Designing a minibinder against an archaeal PIN domain protein

The starting design was a helical minibinder of 82 residues, which lay against its target, a PIN domain-containing protein from Archaea, through its first helix, its third helix and its C-terminal loop. All structures and binding effects described here came from computation rather than measurement.

Target sequence: MIYLDASVAVKWFKKGEEFENEALVLYKKIRELEINACASEWIILEVIRGLTKSGYSKEKINETYDVIEELFSLGLIKKIYVSPAIALAKNIELELNLYAADSIHLATAIITNSQILFSEDKHLHKKKVKEYAEKFGLEIRGLKEIENGKI

Starting binder sequence: SRRRELLARIEDAMPAMAEKRANGRSSPEADRLFAQVKVKQAALAPKAAAAGPGDPGFSQEEMDELLSPVRRLIPFLLKPLR

Computed backbone of the complex, before any changes:
């Protein structure tokens, strides 16, 4: 199981992003059922916010919403509800001093028994956060680690 | 097993595949591909059910025969990214 946060998913829809090609490698593997991916339903609102801040039209953002819902409904990305993650996310936020969204992502990756959390968020890449995740067998990776199409 | 888990994911997604085809994304090619998915999933499901826990009950080659029409169908069902 590979967990994806919004910082990865937004790169599928935004042009000119750093590591855009690496994010699209993940999308291709997801679409082709080569990897077993999951994400929090919370990414929907985060991706919408990312596109809104970048000045994308409402029509384009509505199309993006539809694509994310299609990825979930077709089972290409396993949708994880927020509520099961809240108790662990609360402890993570207190222990690691993370933002609520980051705490939700880390908690969700743990409760799904994911082996990898892909994120471009610098806060999730802090040493103490990576050490915490390792206790659950979870490795936090950046998109730069996708070399020659290999995960 | 990974193959057993993937078979279950495809089975769970089949109602959504059917709905998206019916809601104006259907074409003769998408209909043919979904019919192939139905036939191949139906062939593998009894083998998986007859196998013990953790045993897929079917080969990777058999899984690839299901994956081929699934992969070809998905582009008819998803909107473009951009």
């Amino acid at each position: 199981m590979i967990y994806l946060d919004a910082s990865v998913a937004v790169k599928w829809f935004k042009k000119g992003e750093e590591f855009e090609n690496e994010a699209l490698v993940l999308y291709k593997k997801i679409r082709e059922l080569e990897i077993n991916a999951c994400a929090s339903e919370w990414i929907i609102l985060e991706v919408i916010r990312g596109l809104t801040k970048s000045g994308y039209s409402k029509e384009k953002i509505n199309e993006t919403y539809d694509v994310i819902e299609e990825l979930f409904s077709l089972g290409l990305i396993k949708k994880i509800y927020v509520s099961p993650a809240i108790a662990l996310a609360k402890n993570i936020e207190l222990e690691l001093n993370l933002y609520a969204a980051d705490s939700i992502h880390l908690a969700t990756a743990i409760i799904t028994n994911s082996q990898i959390l892909f994120s471009e968020d610098k806060h999730l890449h802090k040493k103490k956060v990576k050490e915490y995740a390792e206790k659950f067998g979870l490795e936090i990776r950046g998109l730069k680690e996708i070399e020659n199409g290999k995960i | 097993s990974r193959r057993r888990e993937l078979l279950a994911r495809i089975e769970d997604a089949m109602p959504a595949m059917a709905e998206k085809r019916a809601n104006g994304r259907s074409s003769p090619e998408a209909d043919r591909l979904f019919a192939q998915v139905k036939v191949k999933q139906a062939a593998l499901a009894p083998k998986a059910a007859a196998a013990g826990p953790g045993d897929p009950g079917f080969s990777q080659e058999e899984m690839d025969e299901l994956l081929s029409p699934v992969r070809r169908l998905i582009p008819f069902l998803l909107k473009p990214l951009r």

Along the binder's first helix, L6 and I10 rested on target L33, R9 met target N36, and A13, A16 and K20 gathered around target L74. From the third helix, R71 reached target E32, while I74 lay against target R31 and L76. In the terminal loop, L78 nestled among target L71, L74 and L76, and L81 met the target's aromatic W12, F13 and Y27. Binder R25, K79 and R82 formed salt bridges with target E70, D66 and E20, respectively.

The first design carried R71H in the third helix, and interaction with the target was predicted to be essentially unaffected. Like arginine, the histidine lay against target E32 and hydrogen-bonded to its backbone. A shorter side chain that could still donate a hydrogen bond apparently sufficed, but the starting design remained the parent.

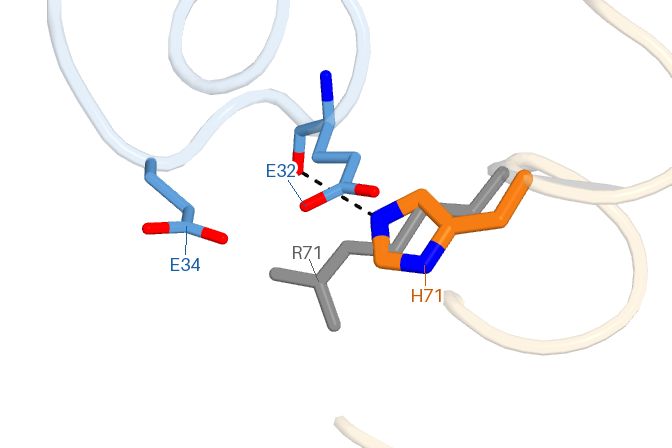
R71H is shown near target E32 and E34, with the old side chain in gray, the new one in orange and target residues in blue. Each close-up shows one of several predicted models, with close polar atoms joined by dashes; the discussion ignores those that don't recur across predictions.

Modelling E5F, in the first helix, suggested unchanged binding. The glutamate had no lasting contact, whereas the phenylalanine settled against target N36. Meanwhile, binder R9 lost its packing on that same asparagine, and the backbone of binder R82 gained a hydrogen bond to target K60. The gains and the loss may have cancelled, and the substitution was not kept.

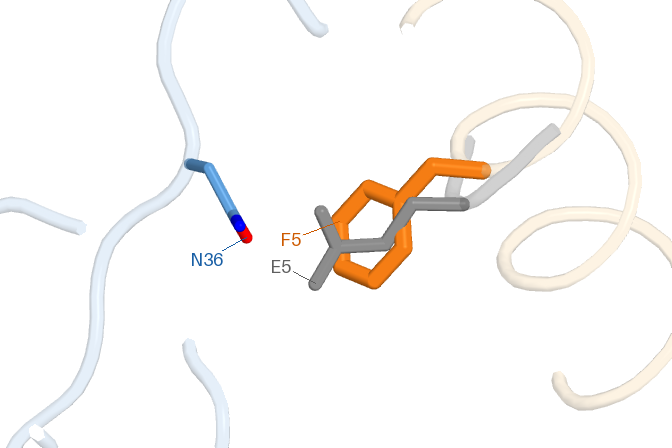
E5F is shown beside target N36.

In the I10L design, the predicted interaction was weakened. Isoleucine had packed against target L33 from the first helix, but leucine only grazed it, and a new hydrogen bond from binder R9 to the backbone of target L76 did not make up the difference. Since these isomers differ in where they branch, shape probably mattered more than hydrophobicity alone. The parent kept I10.

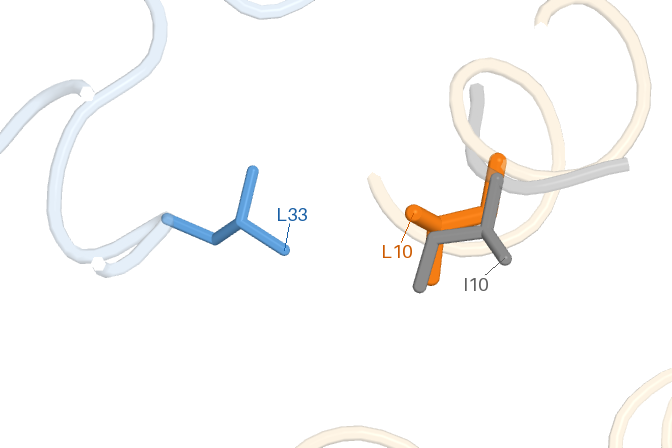
I10L is shown beside target L33.

For the binder carrying I74T, in the third helix, the computed association was on par with the parent. Isoleucine had leaned on target R31 and L76, while the smaller, more polar threonine merely brushed R31. That packing therefore seemed to contribute little, although with nothing gained, I74 stayed.

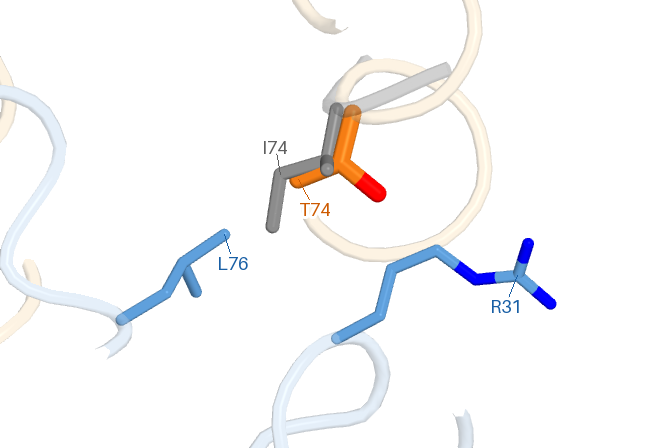
I74T is shown with target R31 and L76.

With R9L, R71N and I74D together, interaction with the target was predicted to be strongly disfavored. The original residues had contacted target N36, E32, and R31 and L76, respectively, but the new binder could not be placed reliably. An aspartate near the nonpolar target L76 may have been costly, as may the loss of both arginines against a partly acidic surface. These effects could not be separated, and the design was dropped.

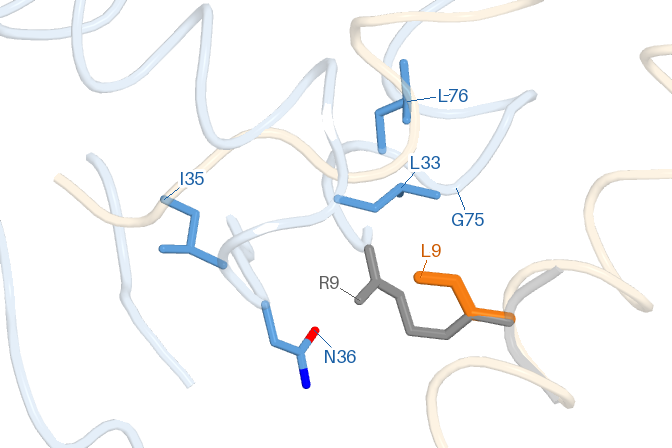
R9L is shown laid onto the parent's pose, near target L33, I35, N36, G75 and L76.

Modelling K79V, in the terminal loop, suggested poorer binding. Valine preserved the backbone hydrogen bond to target E70 and picked up contact with target V67, but it could not replace the lysine's salt bridge to target D66. Binder L78 also lost contact with target L71. The added nonpolar contact was apparently a poor trade for these losses, so K79 was retained.

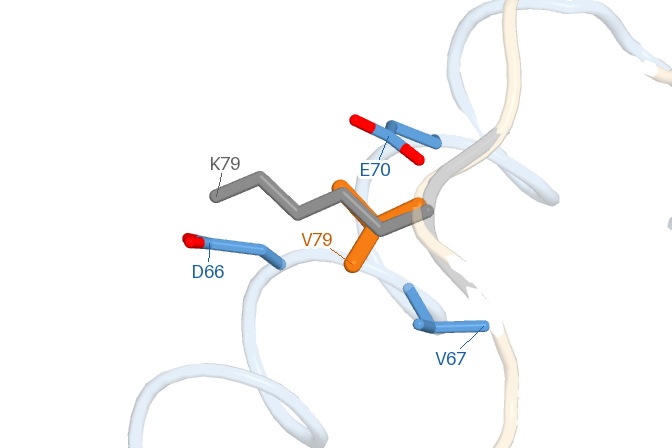
K79V is shown with target D66, V67 and E70.

In the design combining L6V, R9I and L81F, the modelled interaction was greatly weakened. In the first helix, the shorter V6 and I9 only skimmed their former partners, target L33 and N36. In the terminal loop, F81 stayed on the aromatic patch, reached target V67 and made a backbone hydrogen bond to target K60. Its neighbor R82, however, lost its hydrogen bond to target K11 and its packing on target E20, and approached the similarly charged target K15. Either region could have been responsible, and none of the substitutions was kept.

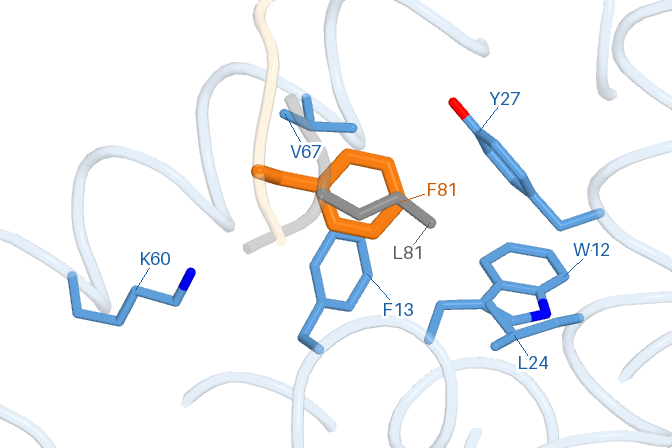
L81F is shown among target W12, F13, L24, Y27, K60 and V67.

For the binder carrying Q41H, the predicted association was favored over the parent. This position lay in the second helix, and neither glutamine nor histidine made lasting contact with the target, so direct contacts did not explain the gain. This design became the parent.

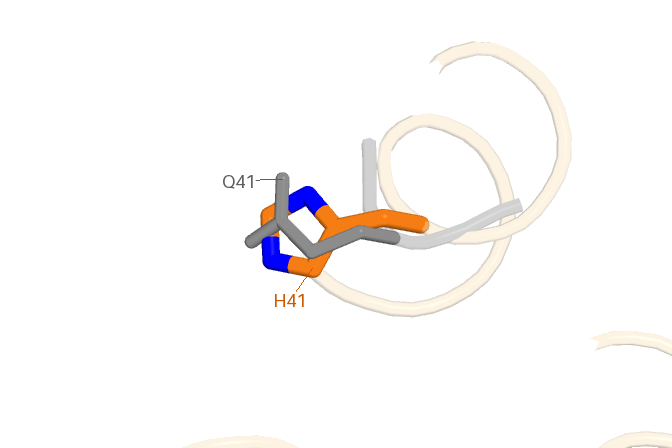
Q41H is shown with no target residue close enough to draw.

With A8S, interaction with the target was expected to be unaffected. Although it belonged to the first helix, this position engaged the target neither before nor after, which presumably left the added hydroxyl with little influence. The parent kept A8.

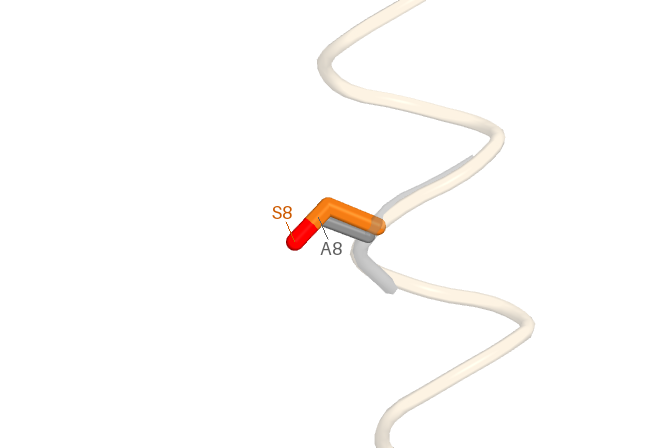
A8S is shown with no target residue within drawing range.

Modelling L78F, in the terminal loop, suggested poorer binding. In this parent, leucine touched target R31, E70, L71 and L74, and phenylalanine extended that set to V67 and L76. Elsewhere, though, binder K20 left target L74, and binder R71 lost the salt bridge it now made with target E32. The bulkier ring may have nudged the binder out of position, which would explain how a larger footprint could give a worse result. L78 was retained.

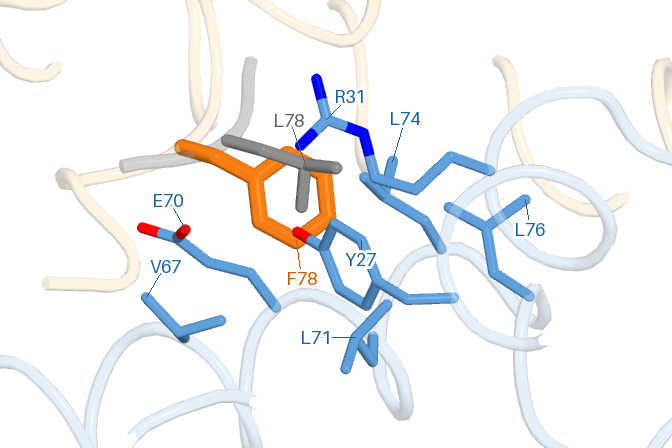
L78F is shown among target Y27, R31, V67, E70, L71, L74 and L76.

In the K20L design, the predicted interaction was strengthened. The parent's lysine, in the first helix, had hydrogen-bonded to target S73 and rested on target L74. Leucine gave up the hydrogen bond but lay against target E70 and L74, while binder A16 regained contact with S73. A nonpolar side chain probably covered the target's leucine better, without the cost of drawing a charge partly out of water. K20L joined Q41H in the parent.

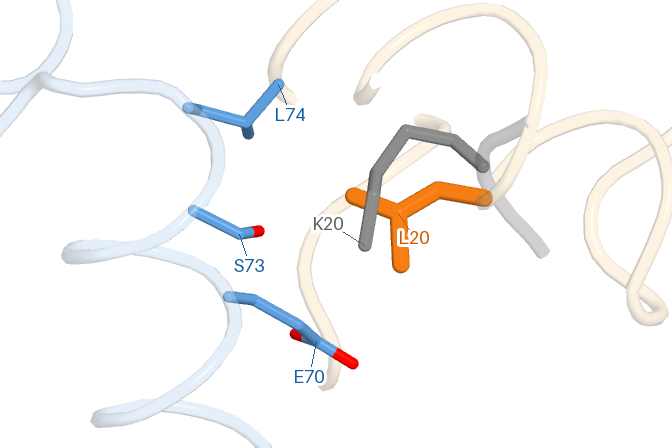
K20L is shown with target E70, S73 and L74.

For the binder carrying L6F, R71T and K79E, the computed association was heavily disfavored relative to the parent. No dependable binding arrangement emerged. Previously, binder L6 had met target L33, while R71 and K79 had formed salt bridges with target E32 and D66. Neither replacement could keep those bridges, and E79 would probably have repelled D66, in keeping with the earlier cost of losing that lysine. The individual contributions remained unresolved, and the design was set aside.

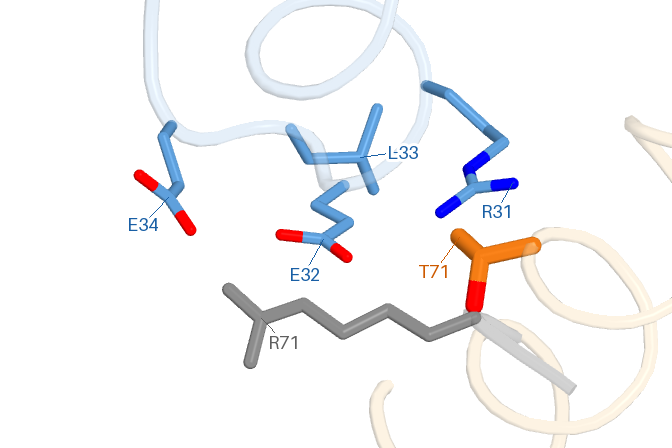
R71T is shown near target R31, E32, L33 and E34.

With E5F and R21L in the first helix and F76Q in the third, interaction with the target was predicted to be favored. F5 again lay against target N36, where glutamate had made no lasting contact. Binder positions 21 and 76 had no steady partner before or after, and binder I74 and L77 lost contact with target R31 and L74, respectively. Because E5F alone had been neutral in the starting design, the gain could not be assigned to it, and the contacts offered no clear explanation. All three substitutions were carried forward.

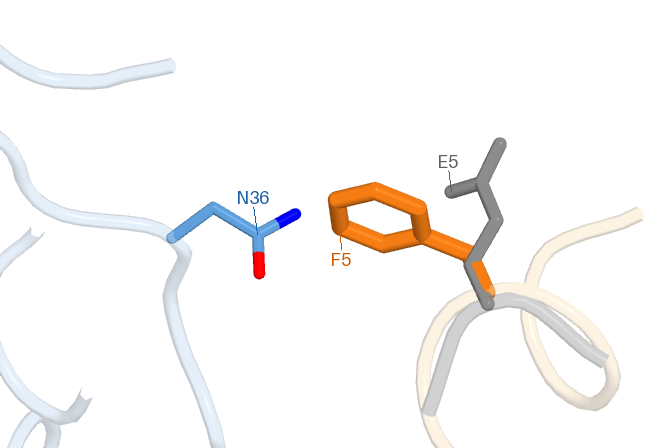
E5F from the combined design is shown beside target N36.

Modelling L6E, I74R and P80A together suggested far poorer binding, and the binder's position on the target became uncertain. In the parent, L6 of the first helix and I74 of the third had rested on target L33 and L76, while P80 in the terminal loop had only grazed target V67. Placing charges against leucines was a plausible cause, though removing proline might also have loosened the loop. The parent was left unchanged.

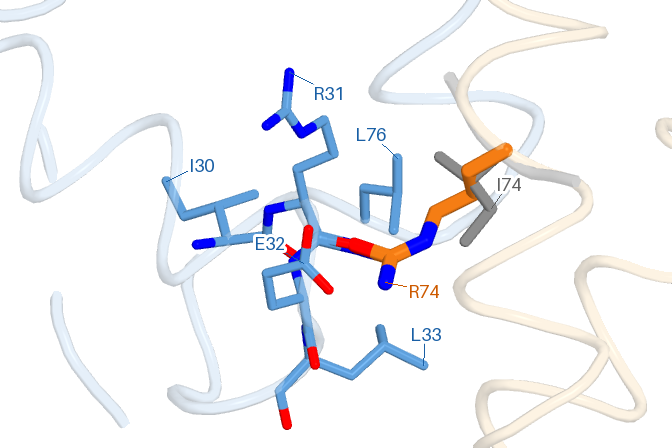
I74R is shown near target I30, R31, E32, L33 and L76.

In the R2K design, the modelled interaction was preserved. Neither residue held a steady target contact from the beginning of the first helix, and both were positively charged, so the target probably encountered much the same surface. The substitution was not adopted.

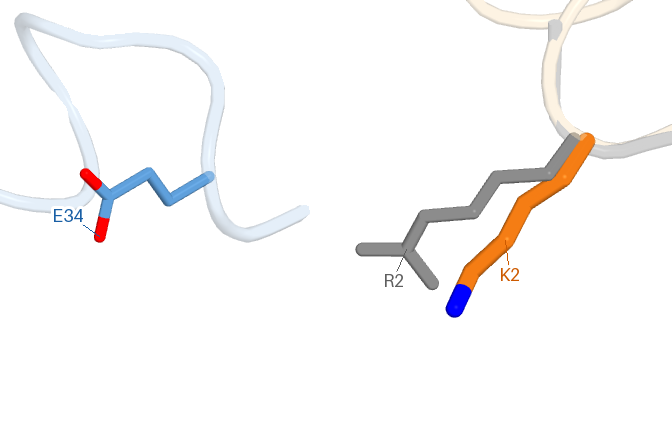
R2K is shown near target E34.

For the binder carrying L81I, the predicted association was on par with the parent. Both residues lay against target W12, F13 and Y27 from the terminal loop, with a backbone hydrogen bond to target K60. Unlike the site facing binder position 10, this aromatic patch seemed to accept either branching pattern. L81 stayed.

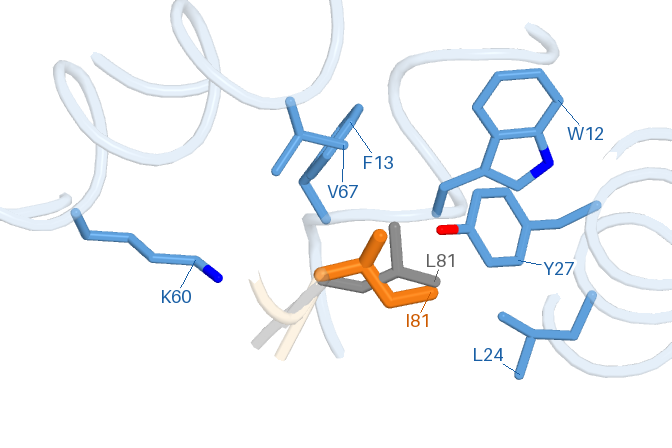
L81I is shown among target W12, F13, L24, Y27, K60 and V67.

The best design overall thus carried E5F, K20L, R21L, Q41H and F76Q. It was predicted to bind far better than the starting design, and its interface was modelled with confidence.

Final binder sequence: SRRRFLLARIEDAMPAMAELLANGRSSPEADRLFAQVKVKHAALAPKAAAAGPGDPGFSQEEMDELLSPVRRLIPQLLKPLR

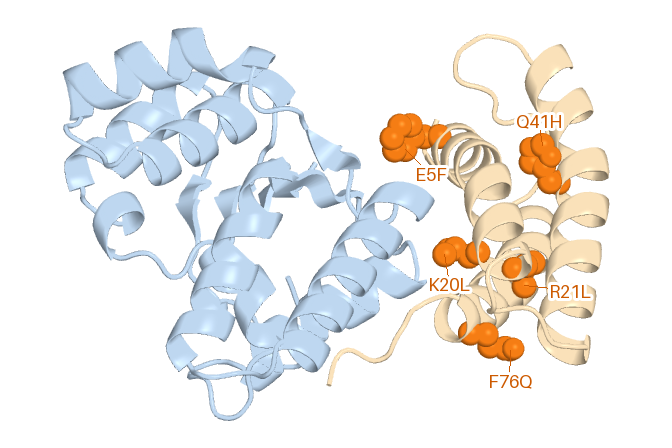
The final complex is shown with the target in pale blue, the binder in pale orange and the side chains that differ from the start as orange spheres.

Taken together, the predictions favored a binder that covered the target's nonpolar patches with well-fitted aliphatic side chains. Binder L6 and I10 covered target L33, with isoleucine preferred over leucine at position 10. Binder A13, A16 and L20 surrounded target L74, with leucine preferred over lysine at position 20. Leucine suited binder position 78, against target L71, L74 and L76, better than phenylalanine did, while either leucine or isoleucine served at position 81 against target W12, F13 and Y27.

Around these patches, the favored design offered complementary polar groups. Binder K79 paired with target D66, binder R82 paired with target E20, and binder R9 hydrogen-bonded to target N36 and the backbone of I35. Arginine or histidine served at binder position 71 beside target E32, and position 74 tolerated threonine. The predictions argued against added bulk at binder position 78 and against losing the positive charge at 79. More tentatively, since the evidence came only from combined substitutions, they also argued against replacing binder L6 or R9, or placing a charge at position 74.